# Refining a nanobody against a CheW-like domain

An isoleucine on one of the target's strands offers a hydrophobic foothold in a site otherwise dotted with arginines and glutamates. The target is a CheW-like domain-containing protein from Cyanophyceae, and the binder is a 116-residue nanobody. All structures and binding outcomes here are computed, and none has been measured.

Target sequence: MATGSLRATEYFHVELPRGVNVAIPLDQTAEVLSLQARDICLIPGVSPALLGISNQRGRLLWMLDLLQLLGLNHPSGQTTNERLTALVVREATPQQPRQFACIVSRLRGIMSVLPDQLQPVPKRLQREVRQYLAGFVQMERLPILLLNIEAIFQAVARSPLSSSALSL

Starting nanobody: EVQLVESGGGQVETGGSLRLSCQASGSLANPALEAWFRQRPGKEREFVATIVTEDGSTTYGSSVKGRFTISRDNAKSTVYLQMNSLKPEDTAVYYCYAIAIGVSSWGQGTQVTVSS

Predicted starting complex, target first:
Amino acid sequence: MATGSLRATEYFHVELPRGVNVAIPLDQTAEVLSLQARDICLIPGVSPALLGISNQRGRLLWMLDLLQLLGLNHPSGQTTNERLTALVVREATPQQPRQFACIVSRLRGIMSVLPDQLQPVPKRLQREVRQYLAGFVQMERLPILLLNIEAIFQAVARSPLSSSALSL
Amino acid sequence: EVQLVESGGGQVETGGSLRLSCQASGSLANPALEAWFRQRPGKEREFVATIVTEDGSTTYGSSVKGRFTISRDNAKSTVYLQMNSLKPEDTAVYYCYAIAIGVSSWGQGTQVTVSS
Repeated sequence: MATGSLRATEYFHVELPRGVNVAIPLDQTAEVLSLQARDICLIPGVSPALLGISNQRGRLLWMLDLLQLLGLNHPSGQTTNERLTALVVREATPQQPRQFACIVSRLRGIMSVLPDQLQPVPKRLQREVRQYLAGFVQMERLPILLLNIEAIFQAVARSPLSSSALSL
Repeated sequence: EVQLVESGGGQVETGGSLRLSCQASGSLANPALEAWFRQRPGKEREFVATIVTEDGSTTYGSSVKGRFTISRDNAKSTVYLQMNSLKPEDTAVYYCYAIAIGVSSWGQGTQVTVSS
């Protein structure tokens, strides 16, 4: 019976840099952003996964590096005028939901995930990283990591500086 | 004000066809991605089809693949869902969804009823 396990059955499928494919619950996505790397204001003393803050039409929004969070970081020589696409993600809570944006390379579409398609997260990933994942699916030979957005918010909020910044 | 307006719903016999339209306005007229969803009576919303504006790529839910086709007319800011070989199981309210710079939104829905 596919009851409570279908709570987030539709996902926004995106490709991160380096061809990493992830899926974000559709009801936790809000909008797309287009910005340049120079529009991100670096904030010292926060998690390396927090790239900085961007002002989007009067709203301050944290820019999160999901690759860094997932332990898939790489040195990058990105230029300051590089055009970036980001997806804005919000908490599921109805009370003052926090938001962040994550840099994506392209939008791939929307996908449905049924419980029998969900596979356990690959064990080679570090335990800390595995907590950010709800699971893994294979779509036409393409591995897609399903994100646990609530776990990501909780992990970022545990840093004292990151917690203050997320309460903008 | 609503920025996505679905139309084209109605009643049709099994095996028939319908074409749904979703007209977008304002900031949603230039979306990054558009999609159709449906909600059958007593069921949760389910994904039907999506089209990505950048490269025109499409994907479909398994229950409709081969029978439904999503397409877009950029000049009219309109996305379509061509539904062929309809079955009673396709009876649902169909919703348009779009996401764009600064906004995402759902339409109000259009009813499709497929009779035996």

Numbering is sequential along each chain and follows no antibody scheme. The isoleucine is target Ile110, and binder Leu33, Phe37, Phe47, Thr50 and Tyr97 gather around it. The binder's CDR3 runs along target residues Ala30 to Ser34, making backbone hydrogen bonds. Each variant is compared with the parent sequence, meaning the best design so far.

## 1. Leu33→Lys/Gly102→Pro

Leu33→Lys/Gly102→Pro is predicted to be strongly destabilizing for binding. No reliable complex emerges. In the parent, CDR1 Leu33 rests on target Phe12, Gly109 and Ile110, while CDR3 Gly102 hydrogen-bonds to target Glu31 and Val32. Lysine brings charge to a nonpolar patch, and proline has no backbone NH to donate, so either could be responsible.

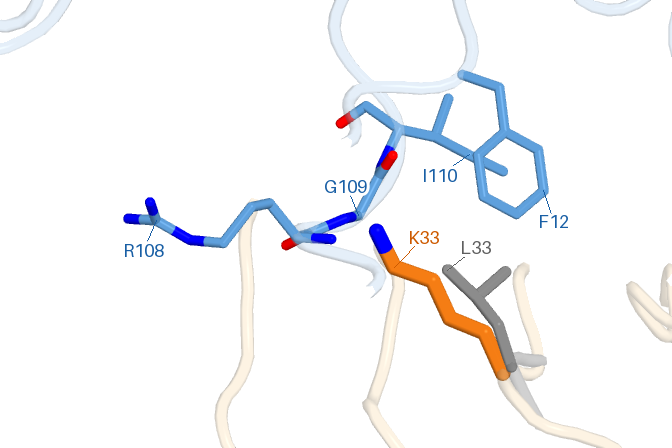
Leu33→Lys overlaid on the parent pose near target Phe12, Gly109 and Ile110, with the old side chain gray, the new one orange and target residues blue. In every panel, a dashed line is a polar contact in that particular model; a bond that most other predictions lack is treated as absent in the text.

## 2. Ala32→Tyr

Ala32→Tyr is probably a neutral change, and the parent stays. The CDR1 alanine only grazes target Val32 and Leu107, whereas tyrosine packs against Val32. Binder Glu54 gains a salt bridge to target Arg106, but binder Thr50 loses target Gly109, and Tyr97 loses Leu26 and Ile110. The gains and losses may cancel.

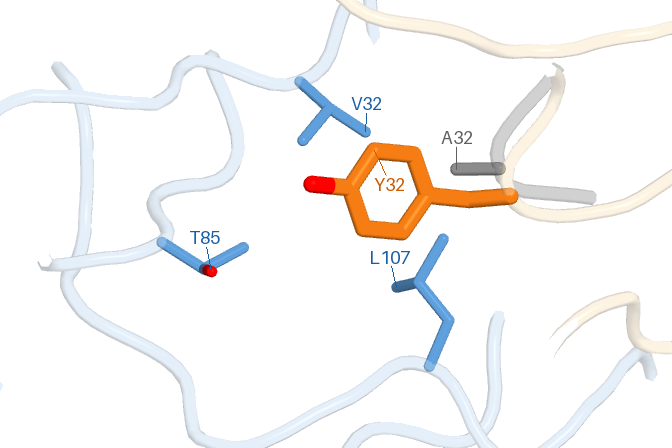
Ala32→Tyr beside target Val32, Thr85 and Leu107.

## 3. Tyr97→Val/Val103→Leu

With Tyr97→Val/Val103→Leu, the nanobody is expected to bind far less readily. The model cannot place it with confidence. Of these CDR3 residues, Tyr97 lies against target Leu26 and Ile110, while Val103 just brushes target Ala30 and Glu31. Losing the aromatic ring seems the likelier cause, though the pair cannot establish that.

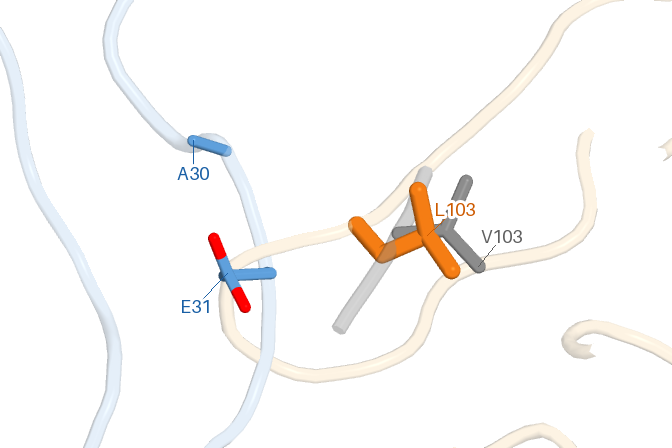
Val103→Leu overlaid on the parent pose near target Ala30 and Glu31.

## 4. Gly102→Asn/Val103→Phe

Once Gly102→Asn/Val103→Phe is in the sequence, predicted affinity is much lower. Asn102 keeps the backbone bond to target Val32 and reaches target Arg57, but the glycine's bond to Glu31 disappears. Phe103 remains as peripheral as valine. The loop may need glycine's conformational freedom at 102, although the added bulk at 103 could also matter.

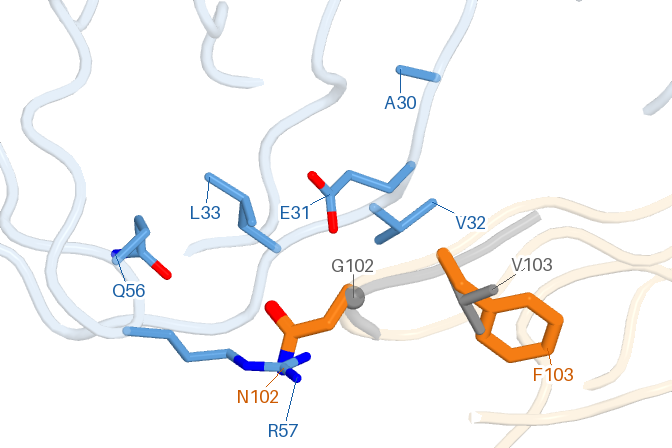
Gly102→Asn/Val103→Phe near target Ala30 to Leu33, Gln56 and Arg57.

## 5. Ile99→Lys

In the presence of Ile99→Lys, modelled binding is diminished. The CDR3 isoleucine packs against target Phe12, Glu31 and Val32. Lysine keeps Phe12 and Val32 and adds hydrogen bonds to target Thr29 and the Ala30 backbone. Binder Val52 also gains target Leu107.

However, binder Ala100 loses its backbone bond to target Val32, Tyr97 loses target Leu26, and Ile101 loses target Leu33. The new polar bonds apparently do not repay this disruption and the cost of putting a charge beside Phe12.

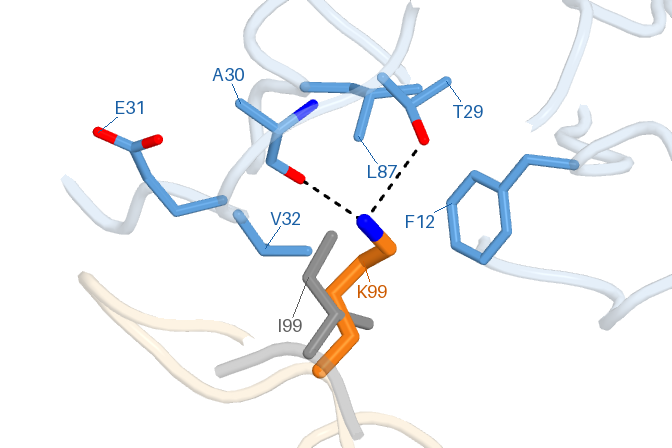
Ile99→Lys among target Phe12, Thr29 to Val32 and Leu87.

## 6. Val52→Ala

Carrying Val52→Ala, the nanobody is predicted to be a far weaker binder than the parent. No dependable pose is found. CDR2 Val52 packs against target Arg108, whose long side chain offers nonpolar surface as well as charge. Alanine may be too short to supply that packing or to support the loop.

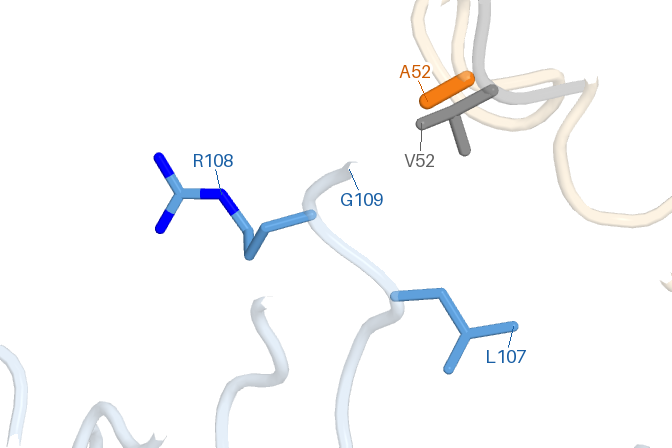
Val52→Ala near target Leu107, Arg108 and Gly109.

## 7. Tyr97→Met

The computed effect of Tyr97→Met is a severe destabilization of binding. The complex has no trustworthy arrangement. Methionine is hydrophobic enough for target Leu26 and Ile110, so hydrophobicity alone seems insufficient. The flat, rigid ring of tyrosine may be what counts.

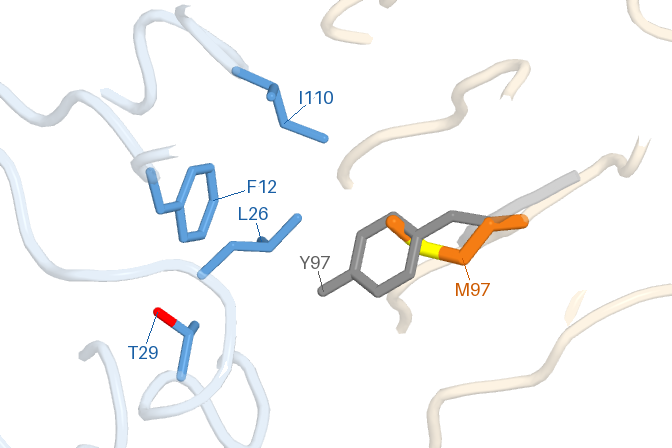
Tyr97→Met near target Phe12, Leu26, Thr29 and Ile110.

## 8. Ile99→Tyr/Ala100→Asn

Ile99→Tyr/Ala100→Asn is predicted to give a much worse binder. Its placement on the target is unresolved. Tyrosine may crowd the space that isoleucine fills beside target Phe12 and Val32. Asparagine enlarges the neighboring CDR3 residue, whose backbone bonds to target Val32 in the parent. The two effects cannot be separated.

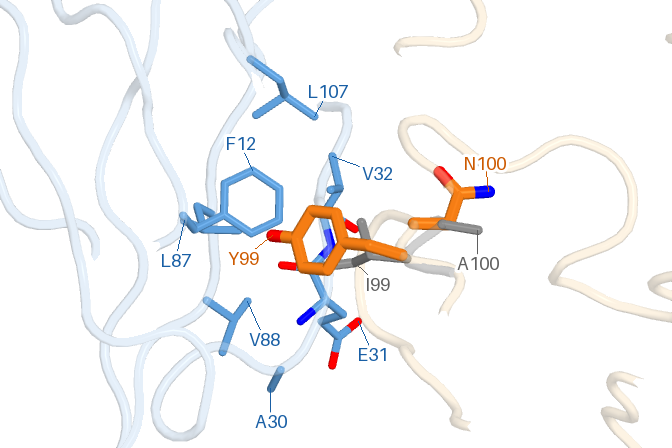
Ile99→Tyr/Ala100→Asn overlaid on the parent pose near target Phe12, Ala30 to Val32 and Leu107.

## 9. Tyr97→Thr

With Tyr97→Thr, the nanobody is expected to engage the target far less readily. Again no convincing pose forms. Threonine is short and polar, a poor substitute for a ring against target Leu26 and Ile110. Yet those contacts vanish in variant 2 at no net cost, so tyrosine may also support the nanobody's own structure at the base of CDR3.

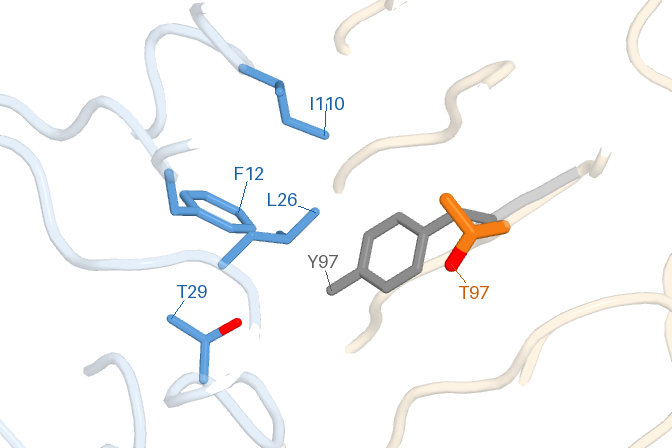
Tyr97→Thr overlaid on the parent pose near target Phe12, Leu26, Thr29 and Ile110.

## 10. Ala35→Leu/Ile99→Gly

After Ala35→Leu/Ile99→Gly, computed affinity falls sharply. The model settles on no clear complex. Ala35, in CDR1, lies at the fringe of target Ile110, where leucine may not fit. Glycine removes the entire side chain that meets target Phe12, Glu31 and Val32. Crowding, a cavity or both could explain the result.

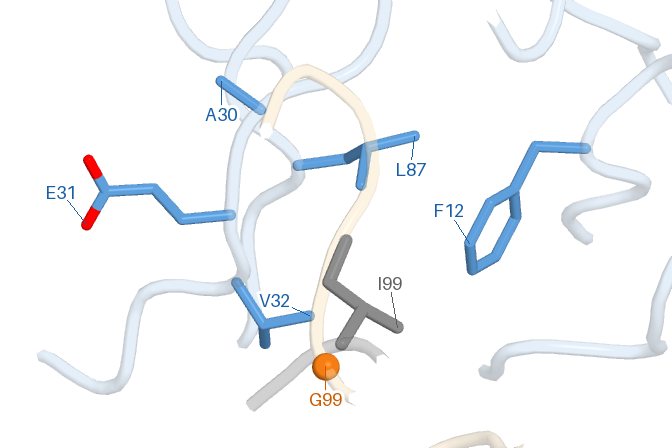
Ile99→Gly overlaid on the parent pose near target Phe12, Ala30 to Val32 and Leu87.

## 11. Leu33→Arg/Ile99→Leu

In the presence of Leu33→Arg/Ile99→Leu, predicted binding is greatly diminished. The pose cannot be determined reliably. Both original residues touch target Phe12. Leucine at 99 changes shape while staying nonpolar, whereas arginine at 33 introduces charge beside that ring and near target Arg108. Arginine is the stronger suspect, but it is not tested alone.

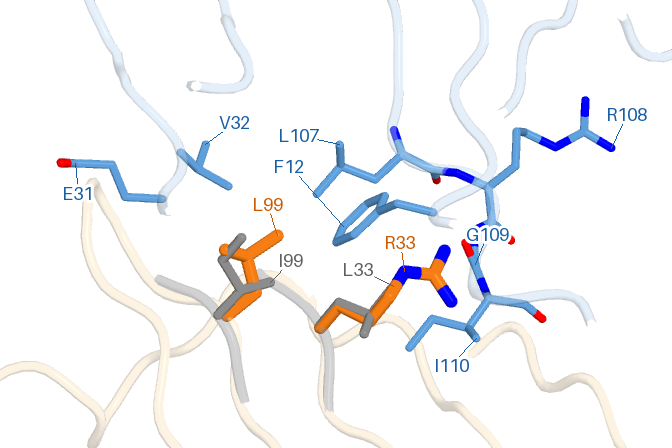
Leu33→Arg/Ile99→Leu overlaid on the parent pose near target Phe12, Glu31, Val32 and Leu107 to Ile110.

## 12. Ser104→Arg

Carrying Ser104→Arg, the nanobody is predicted to be a stronger binder, and it becomes the parent sequence. The CDR3 serine hydrogen-bonds to the backbone of target Ala30. Arginine instead reaches the backbone of Leu26 and Thr29 in the adjoining target loop.

Its guanidinium group suits backbone carbonyls, which probably outweighs the nearby like charge of target Arg90. The gain comes even though binder Tyr97 loses target Leu26 and Ala100 loses its backbone bond to target Val32.

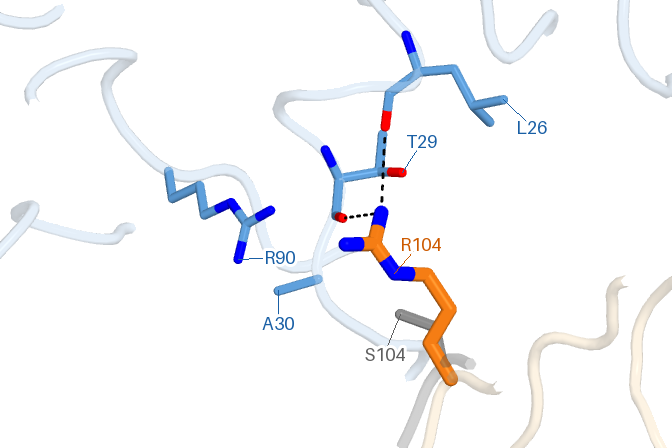
Ser104→Arg near target Leu26, Thr29, Ala30 and Arg90.

## 13. Ile99→Leu/Ala100→Tyr

Ile99→Leu/Ala100→Tyr is modelled as destabilizing for binding. Leucine retains the isoleucine's contacts with target Phe12, Glu31 and Val32, and the large tyrosine merely skims Val32. The contacts change too little to explain the decline. Leucine's different branching or the bulk at 100 might strain the loop.

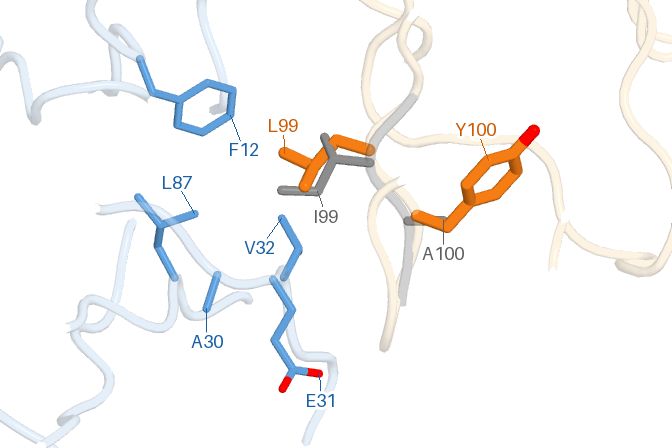
Ile99→Leu/Ala100→Tyr near target Phe12, Ala30 to Val32 and Leu87.

## 14. Ile101→Phe/Val103→Pro

Ile101→Phe/Val103→Pro probably makes a worse binder, according to the prediction. Phenylalanine covers target Val32, Leu33 and Ser34 as isoleucine does, and proline stays at the margin, near target Ala30 and Glu31. No lost contact accounts for the result, though proline could restrict the turn of CDR3.

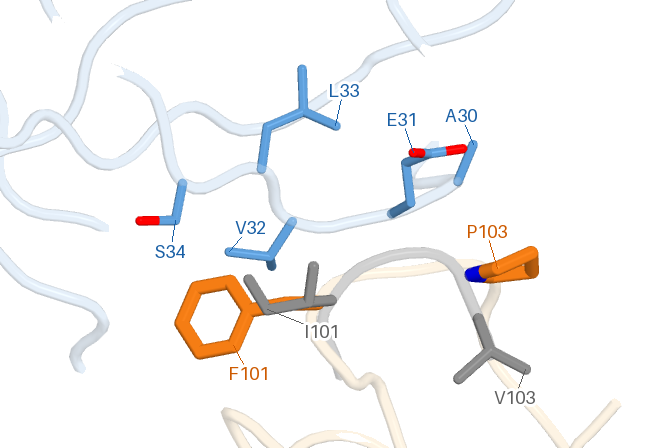
Ile101→Phe/Val103→Pro beside target Ala30 to Ser34.

## 15. Thr53→Val/Ala100→Gly

With Thr53→Val/Ala100→Gly, the nanobody is expected to bind more readily, and both replacements are carried forward. Position 53, in CDR2, makes no lasting target contact before or after. Gly100, like alanine, touches target Glu31 and Val32 only lightly.

The differences appear elsewhere. Binder Ala32 now packs against target Val32, Val52 against target Leu107, and Ile99 against target Thr29. Binder Ile101 gives up its packing on target Val32, and Gly102 its backbone bond to that residue. The loops may settle into a better fit, but neither replacement can be credited alone.

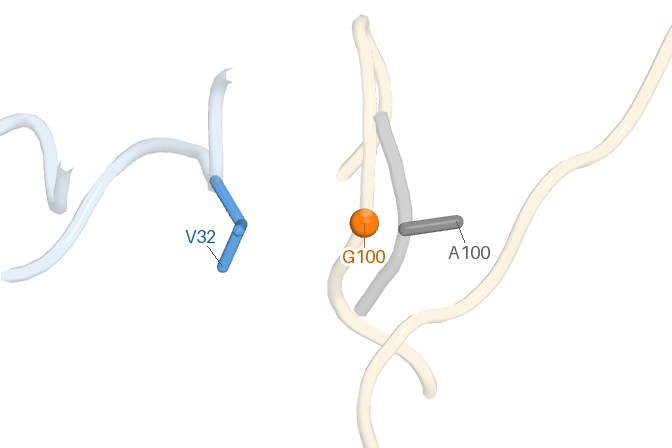
Ala100→Gly beside target Val32.

## 16. Ile101→Glu/Val103→Gly

Once Ile101→Glu/Val103→Gly is in the sequence, predicted affinity is higher, and this variant becomes the parent. Glu101 keeps the backbone bond that isoleucine now makes with target Val32 and adds a hydrogen bond to the backbone of target Ser34. Position 103 goes from no steady contact to a light touch on target Ala30 and Glu31, while binder Arg104 stops packing against Ala30. The new bond, a more flexible turn or both may explain the gain.

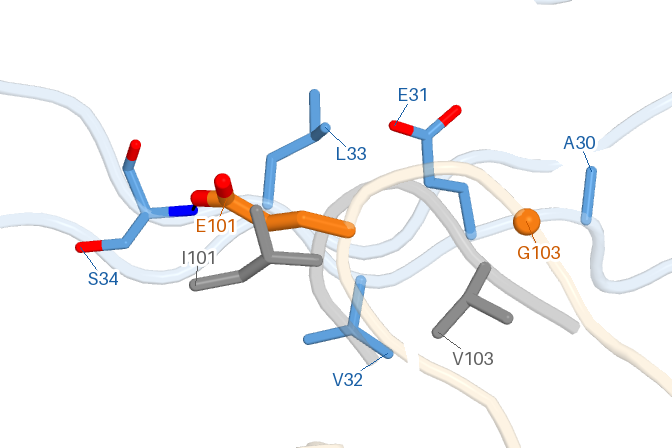
Ile101→Glu/Val103→Gly beside target Ala30 to Ser34.

## 17. Ala32→Gln

In the presence of Ala32→Gln, modelled binding appears essentially unaffected, so alanine is retained. Glutamine keeps the packing against target Val32 and extends to Leu107. As with tyrosine, this position seems to have room for a larger side chain without rewarding it.

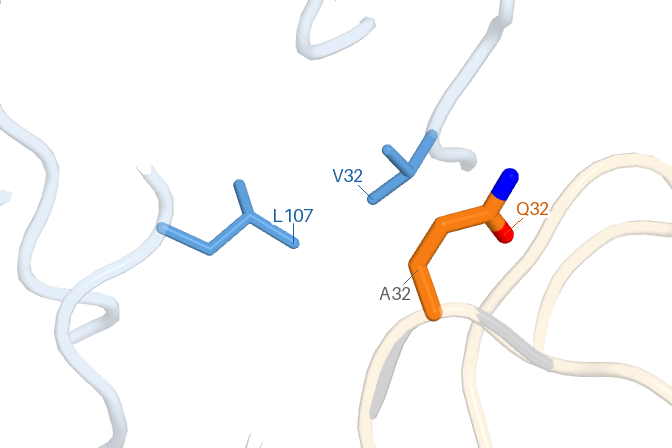
Ala32→Gln beside target Val32 and Leu107.

## The final design

The best design is variant 16, carrying Thr53→Val/Ala100→Gly/Ile101→Glu/Val103→Gly/Ser104→Arg. It is predicted to bind far better than the starting nanobody, with a confidently modelled interface.

Final sequence: EVQLVESGGGQVETGGSLRLSCQASGSLANPALEAWFRQRPGKEREFVATIVVEDGSTTYGSSVKGRFTISRDNAKSTVYLQMNSLKPEDTAVYYCYAIGEGGRSWGQGTQVTVSS

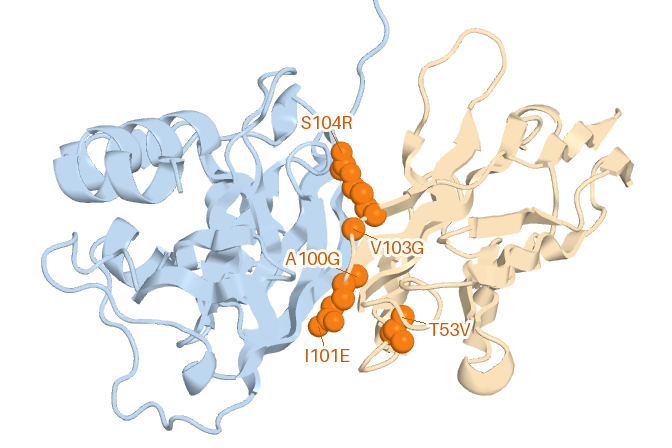
The final complex, with the target pale blue, the binder pale orange and the side chains that differ from the start as orange spheres.

## What this target wants from a binder

The predictions favor nonpolar cover for target Phe12 and Ile110, supplied by binder Leu33, Phe37, Phe47, Thr50 and Ile99. They also favor keeping Val52, which ends up against target Leu107, and Tyr97, although it makes no prominent target contact in the final complex.

Along target Glu31 to Ser34, the favored CDR3 is rich in glycine and binds largely through backbone hydrogen bonds from Gly100, Glu101 and Gly102. Arg104 reaches the backbone of target Leu26 and Thr29. Binder Glu44 and Asp55 form salt bridges with target Arg7 and Arg106, though neither is tested by replacement.

The predictions argue against shrinking position 52, replacing the tyrosine at 97 with valine, methionine or threonine, or putting lysine at 99. Positive charge at 33 and bulkier residues or proline at 100 to 103 also look unfavorable, although that evidence comes only from paired replacements. Position 32 is tolerant, with no predicted benefit from either larger side chain tried.